The target was a DUF2057 domain-containing protein from Shewanella: MKTFIKSFVITAGLLLSSLASAATINLPEQLGLQAVNGERDITKPLMLPKGDHLLELRFAEMYASNADDSGQWLRSGPLYLPLSVGDEQLLTLTLPKLYSYDEARRFLKAPKATLSRDGKSDGQVILLDHAAMMAKMAAAH

The starting nanobody, numbered sequentially along its chain, was: QLQLVESGGGLVQAGGSMRLSCAASRNIVTYVMGWHRQAPGKQRELVAKIFSGNTIYADSVKGRFTISRDNTKNTVYLQMNSLKVEDTAVYYCAAGRFDSGLNYWGQGTQVTVSS

A model of the two together, with the target as the first chain:
Amino acid sequence: MKTFIKSFVITAGLLLSSLASAATINLPEQLGLQAVNGERDITKPLMLPKGDHLLELRFAEMYASNADDSGQWLRSGPLYLPLSVGDEQLLTLTLPKLYSYDEARRFLKAPKATLSRDGKSDGQVILLDHAAMMAKMAAAH
Amino acid sequence: QLQLVESGGGLVQAGGSMRLSCAASRNIVTYVMGWHRQAPGKQRELVAKIFSGNTIYADSVKGRFTISRDNTKNTVYLQMNSLKVEDTAVYYCAAGRFDSGLNYWGQGTQVTVSS
């Protein structure tokens, strides 16, 4: 009668995950998160470990000219944000105030957001649309 | 500093397949990654680039070659099918941040396609 010993192997990978620092990422209501590093199964709240990440976002907002107007949705295609996470605990992305459909359309031609780290502004970041992404890829020599 | 090491090259018969790998020394999710090749006596040319699932291919390889990446392994692949003698070259892995040129290059791997 052979007795099999059950072995439980804990990989070094499990131990490393308990030591990783991570930051919470706050997005404005107009920016919907679609993917992180190409992964579409996203857990909320969004927490990202220290290191480089690529966010895929989409803009969506309803604009109406008056109270009787049912409104008009403005939606963008994919917007890509390369994001480096350091030692901060909170990153916040903020959009400028966009009061009209036409103002938002102009904004979407070259969208920029303000990035803050632990409440301190880190300046503006560019949200790359598909055309800008392809142009940067094509220009890379 | 990003370091790139190619592997998987060698000798293959025309019509055959081969997969190249490029191991990166760090996280590559925000890098444009690419493959270039240089045949003897010719200029180095683009083969393929990838960034976040978006790809660019040279016309000469479209439909035969596929670039892909595995971010969990910091590795980029080039699957080469229906190989031709004209595909014989040294293949280089290259990388650059999205807002700069391809500033990091591997040392290359030889691919030889025999008839």
């Amino acid at each position: 009668m052979k007795t099999f010993i059950k072995s439980f192997v804990i990989t070094a990978g499990l131990l490393l995950s308990s030591l990783a620092s991570a930051a919470t990422i706050n997005l404005p209501e107009q920016l919907g998160l679609q993917a992180v590093n190409g992964e579409r199964d996203i857990t909320k709240p969004l927490m990202l470990p220290k290191g480089d990440h690529l966010l895929e976002l989409r803009f969506a907002e309803m604009y109406a000219s008056n109270a009787d107007d049912s409104g008009q949705w403005l939606r963008s295609g994919p917007l890509y944000l390369p994001l480096s996470v350091g030692d901060e605990q909170l990153l916040t992305l903020t959009l400028p105030k966009l009061y009209s459909y036409d103002e938002a359309r102009r904004f979407l031609k070259a969208p920029k957001a303000t990035l803050s780290r632990d409440g301190k502004s880190d300046g503006q970041v560019i949200l790359l649309d598909h055309a800008a992404m392809m142009a940067k890829m094509a220009a890379a020599h | 500093q990003l370091q790139l090491v190619e592997s998987g090259g060698g000798l293959v018969q025309a019509g055959g397949s081969m997969r190249l790998s490029c191991a990166a020394s760090r996280n590559i999710v925000t890098y444009v990654m690419g493959w270039h090749r240089q045949a003897p006596g010719k200029q180095r040319e683009l083969v393929a680039k990838i960034f976040s699932g978006n790809t660019i291919y040279a016309d000469s390889v479209k439909g035969r070659f596929t670039i892909s990446r595995d971010n969990t392994k910091n590795t980029v692949y080039l699957q080469m099918n229906s190989l031709k003698v004209e595909d014989t070259a040294v293949y280089y892995c290259a990388a650059g941040r999205f807002d700069s040129g391809l500033n990091y290059w591997g040392q290359g791997t030889q691919v030889t396609v025999s008839s």

All structures and judgments of binding here came from prediction, not measurement.

## Design 1: F98S

With F98S in CDR3, the nanobody was less likely to bind, by the model, than the starting design. F98 had rested against target P82, L128 and K136, whereas the serine variant could not be placed reliably. A small polar group was probably a poor cover for these largely aliphatic side chains.

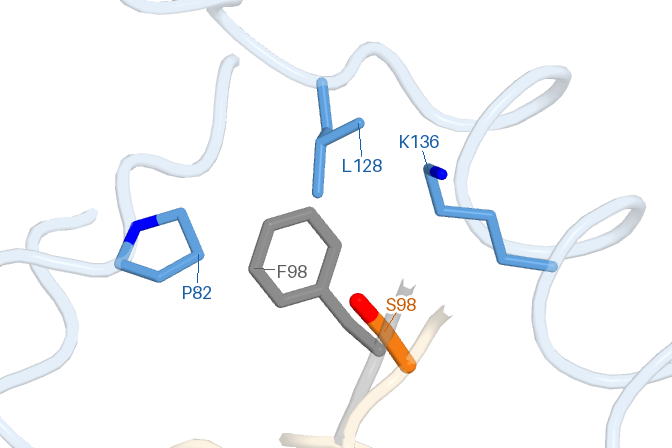
F98S beside target P82, L128 and K136, with the old side chain gray, the new one orange and target residues blue. Dashes in these pictures mark polar contacts in a single prediction; the text follows the consensus of the predictions, so the two can differ.

## Design 2: K49M

The CDR2 swap K49M was expected to give a weaker binder than the start. K49 had hydrogen-bonded to the backbone of target M137 and A140. Methionine has similar reach but no side-chain donor, which may explain why no dependable pose emerged.

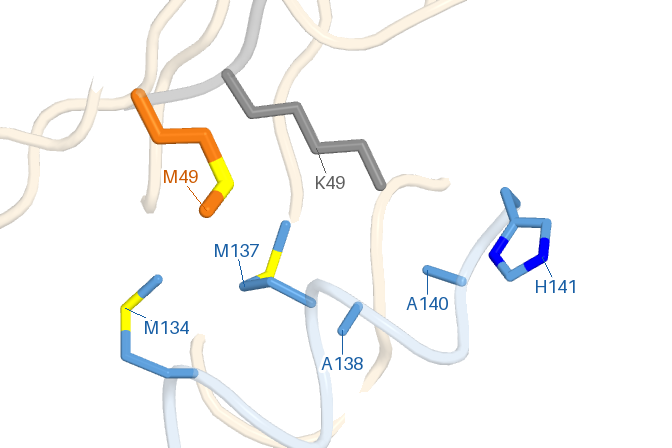
K49M with target M134, M137, A138, A140 and H141.

## Design 3: F98W

F98W made the nanobody far more likely to bind, by the model, and this became the best design so far. Tryptophan met the same target residues as phenylalanine, P82, L128 and K136, perhaps fitting them more closely. Elsewhere, binder V32 gained contact with target A140, and binder F51 left target L54.

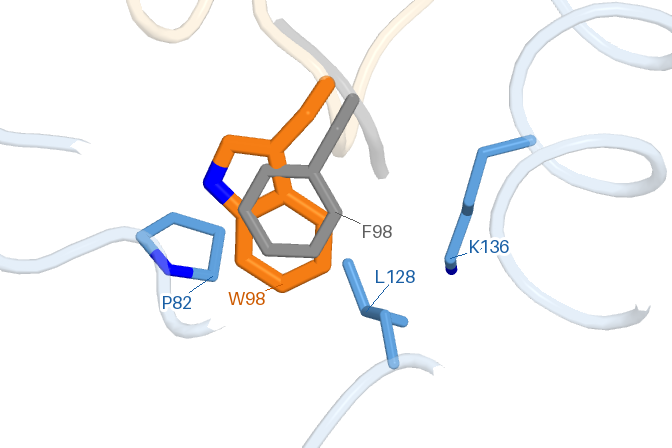
F98W with target P82, L128 and K136.

## Design 4: T30Q

Adding T30Q in CDR1 gave an expected weaker binder, and the swap was dropped. Glutamine kept threonine's contact with target P82, reached D52, and hydrogen-bonded to the backbone of H53 and L83. However, binder R26 lost its salt bridge to target D52, and binder V32 parted from target M137 and A140. These losses may have outweighed the new bonds.

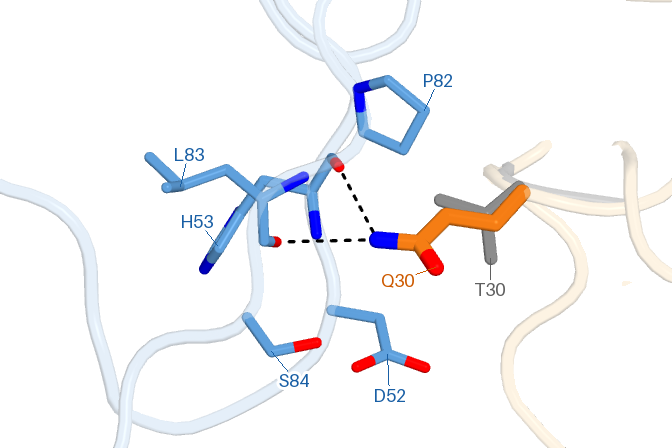
T30Q with target D52, H53, P82, L83 and S84.

## Design 5: F51H

F51H in CDR2 left the design far less likely to bind, by the model. F51 had lain against target M133 and M137, and the histidine variant had no reliable pose. Flexible, nonpolar methionines mould well around a phenyl ring and probably suited the smaller, polar imidazole less.

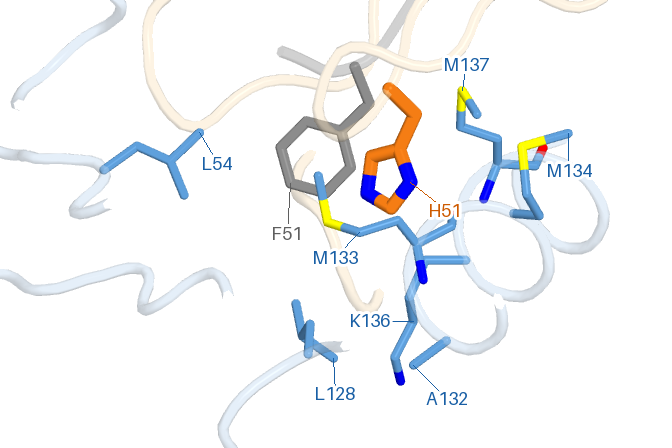
F51H laid onto the earlier design's pose, with target residues including M133 and M137.

## Design 6: W98L

With W98L, the design was about as likely to bind, by the model, as the best design so far, which kept W98. Leucine gave up target P82 and L128, retained K136 and reached M137. Binder K49 and N54 gained hydrogen bonds to the target's A138 backbone and Y80, respectively, while binder V32 lost packing. An aromatic ring thus seemed dispensable when other contacts could compensate.

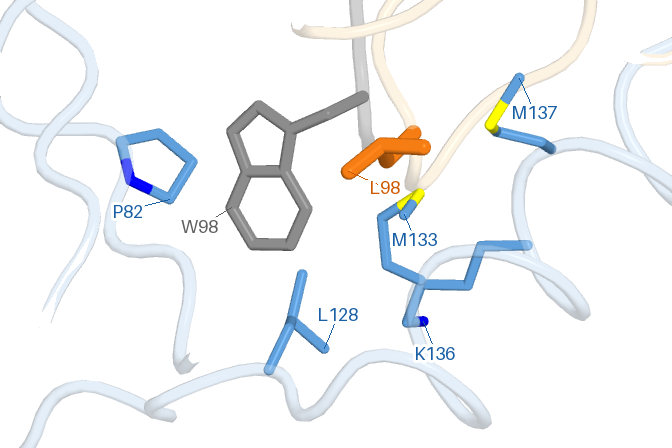
W98L with target P82, L128, M133, K136 and M137.

## Design 7: L102F

L102F in CDR3 was expected to make a much weaker binder. Both side chains touched target A140 and H141, but the backbone-to-backbone hydrogen bond with H141 disappeared, as did the contacts of binder V32 with target M137 and A140. The rigid ring may have disturbed the fit of the target's C-terminal end.

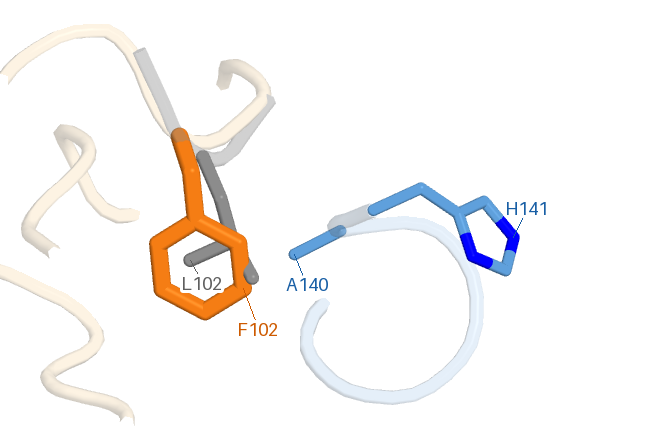
L102F with target A140 and H141.

## Design 8: S52M

The CDR2 swap S52M made binding less likely, by the model. Serine had touched target Y80, and methionine extended to target L54 and M133 as well. Meanwhile, binder framework residue N71 lost its hydrogen bond to the backbone of target N37, suggesting that the added bulk came at a cost elsewhere.

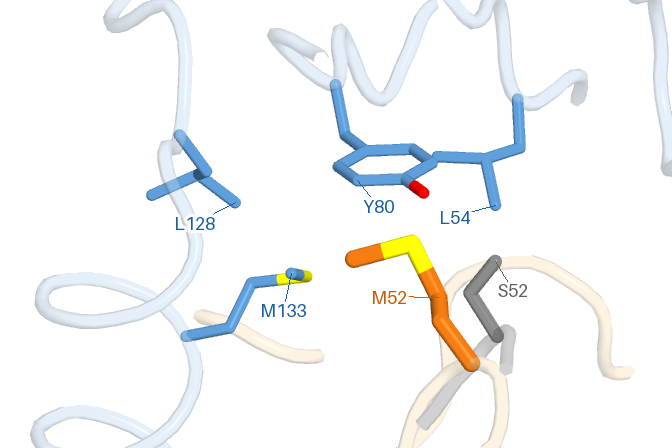
S52M with target L54, Y80, L128 and M133.

## Design 9: K49H/S52W

Together, K49H/S52W produced an expected far weaker binder. H49 kept lysine's hydrogen bond to the target backbone at M137 but not the one at A140. W52 spread beyond target Y80 to N37, G38, L54 and M133, and binder N71 again lost its bond to target N37. Shorter reach at 49, crowding at 52, or both could have been responsible.

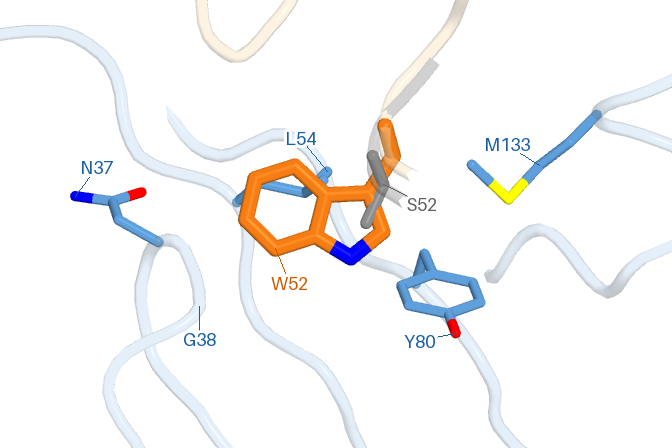
S52W with target N37, G38, L54, Y80 and M133.

## Design 10: N54A

N54A in CDR2 was expected to yield a stronger binder, and it joined F98W in the best design so far. Asparagine had hydrogen-bonded to target H130 and leaned on M137, while alanine only grazed H130, M133, M134 and M137. Binder F51 gained contact with target L128. Trimming a polar side chain beside the methionines may have let the loop settle better, even at the price of a hydrogen bond.

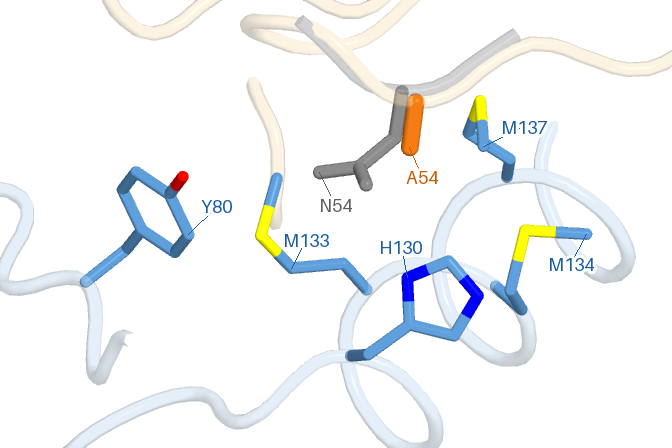
N54A with target Y80, H130, M133, M134 and M137.

## Design 11: W98F

After the reversion W98F, the nanobody was much less likely to bind, by the model. Phenylalanine still met target P82, L128 and K136, although binder N71 lost its bond to the target N37 backbone. The unchanged local partners did not explain so large a drop, but the preference for tryptophan matched design 3.

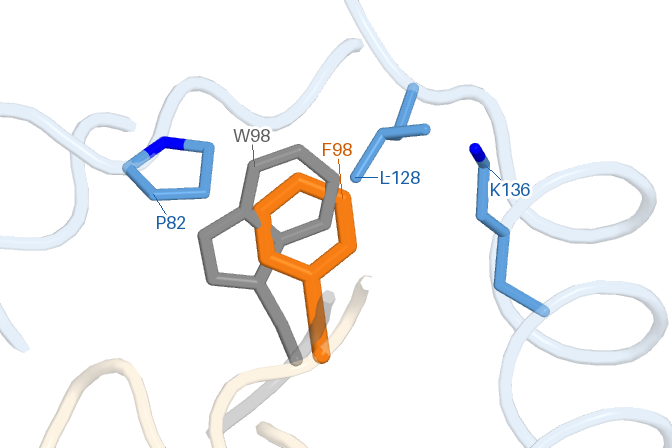
W98F with target P82, L128 and K136.

## Design 12: T30Q/S100G

The pair T30Q/S100G made the design more likely to bind, by the model, and both swaps were carried forward. Q30 again added contact with target D52 and hydrogen bonds to the H53 and L83 backbone, while keeping P82. In CDR3, S100 had brushed target A140, and glycine had no lasting partner.

Contacts around the target's C-terminus changed too. Binder V32 and H36 gained hydrogen bonds to target H141, and binder K49 gained one to the target A138 backbone, while binder L102 left target A140 and H141. Glycine's flexibility may have allowed this. However, T30Q had been tried alone only before N54A, and S100G never alone, so neither swap could take the credit.

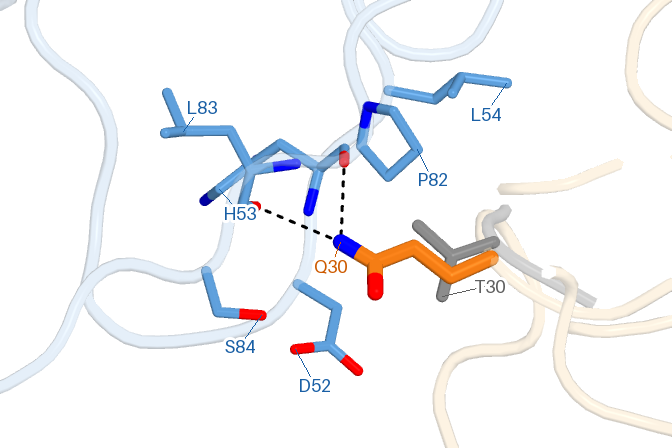
T30Q with target D52, H53, L54, P82, L83 and S84.

## Design 13: Q30G/W98L

Q30G/W98L was expected to be a far weaker binder than the best design so far. Glycine surrendered the packing and hydrogen bonds of Q30, and leucine again traded target P82 and L128 for M137. Neither position now covered target P82, which may explain why a previously tolerated leucine fared poorly in this pair, though Q30G alone might have caused the drop.

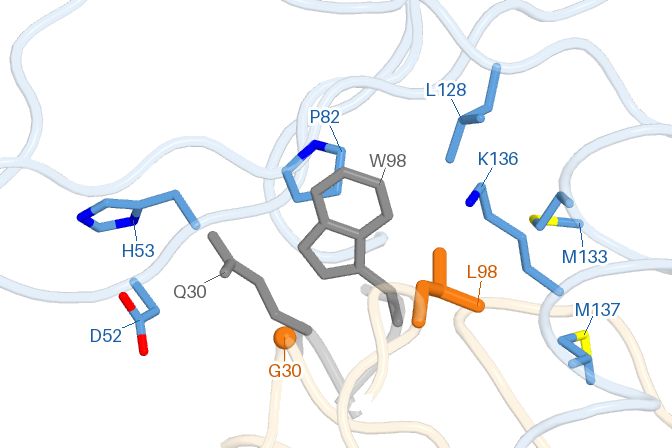
Q30G/W98L with target D52, H53, P82, L128, M133, K136 and M137.

## Design 14: I56L/N103D

I56L/N103D left the likelihood of binding essentially unchanged, by the model, and was not kept. In CDR2, leucine retained isoleucine's contact with target M134 but lost M137. In CDR3, aspartate touched target H141 as asparagine had. Binder F51 also reached target K136, so the changes may have been minor or offset one another.

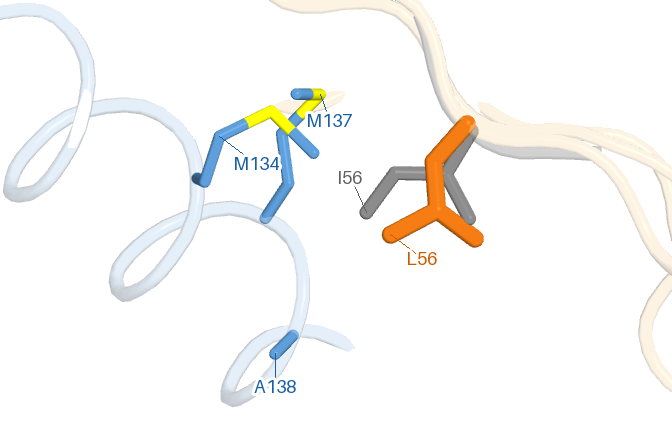
I56L with target M134, M137 and A138.

## Design 15: W98V

With W98V, a much weaker binder was expected. Valine kept target P82 and L128 but exchanged K136 for M133, and the nanobody shifted on the target. Hydrogen bonds from binder N27 to the target D52 backbone and from the binder V32 backbone to target H141 were lost. Shorter than leucine and branched nearer the backbone, valine perhaps reached this patch only by displacing the rest of the interface.

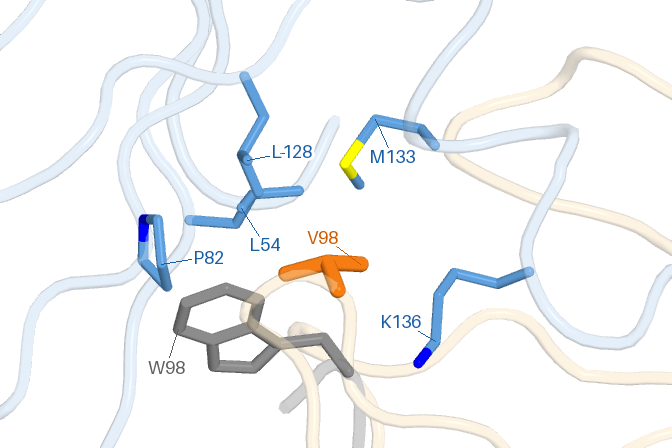
W98V with target L54, P82, L128, M133 and K136.

## What the predictions favored

The best design overall was design 12, carrying T30Q/N54A/F98W/S100G and expected to be a far stronger binder than the start: QLQLVESGGGLVQAGGSMRLSCAASRNIVQYVMGWHRQAPGKQRELVAKIFSGATIYADSVKGRFTISRDNTKNTVYLQMNSLKVEDTAVYYCAAGRWDGGLNYWGQGTQVTVSS

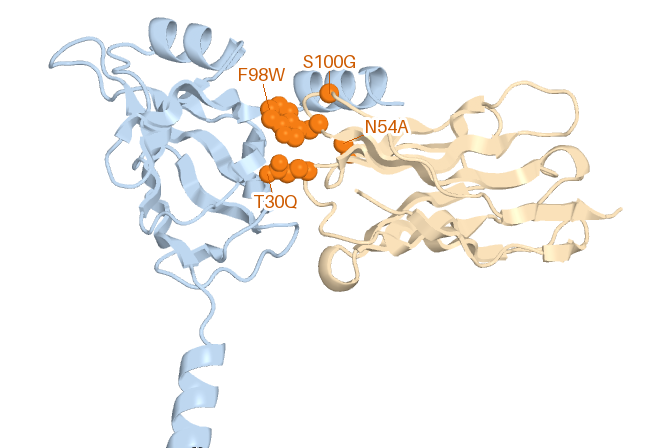
The final complex, with the target pale blue, the binder pale orange and side chains that differ from the start as orange spheres.

The predictions favored large hydrophobic side chains on the target's nonpolar surface: binder W98 against target P82, L128 and K136, and binder F51 against target L128, M133 and M137. Around these, they favored hydrogen-bond donors that reached exposed target backbone, with binder K49 at target M137, A138 and A140, and binder Q30 at target H53 and L83. That glutamine was favored only in the company of binder A54 and G100. Binder positions 52 and 54 did best with small side chains, serine and alanine.

The swaps to avoid, by the model, were serine, valine or phenylalanine at binder position 98, histidine at 51, loss of the donor at 49, bulk at 52 and phenylalanine at 102. Extra contacts at one position were a poor guide to predicted binding when they cost hydrogen bonds or packing elsewhere.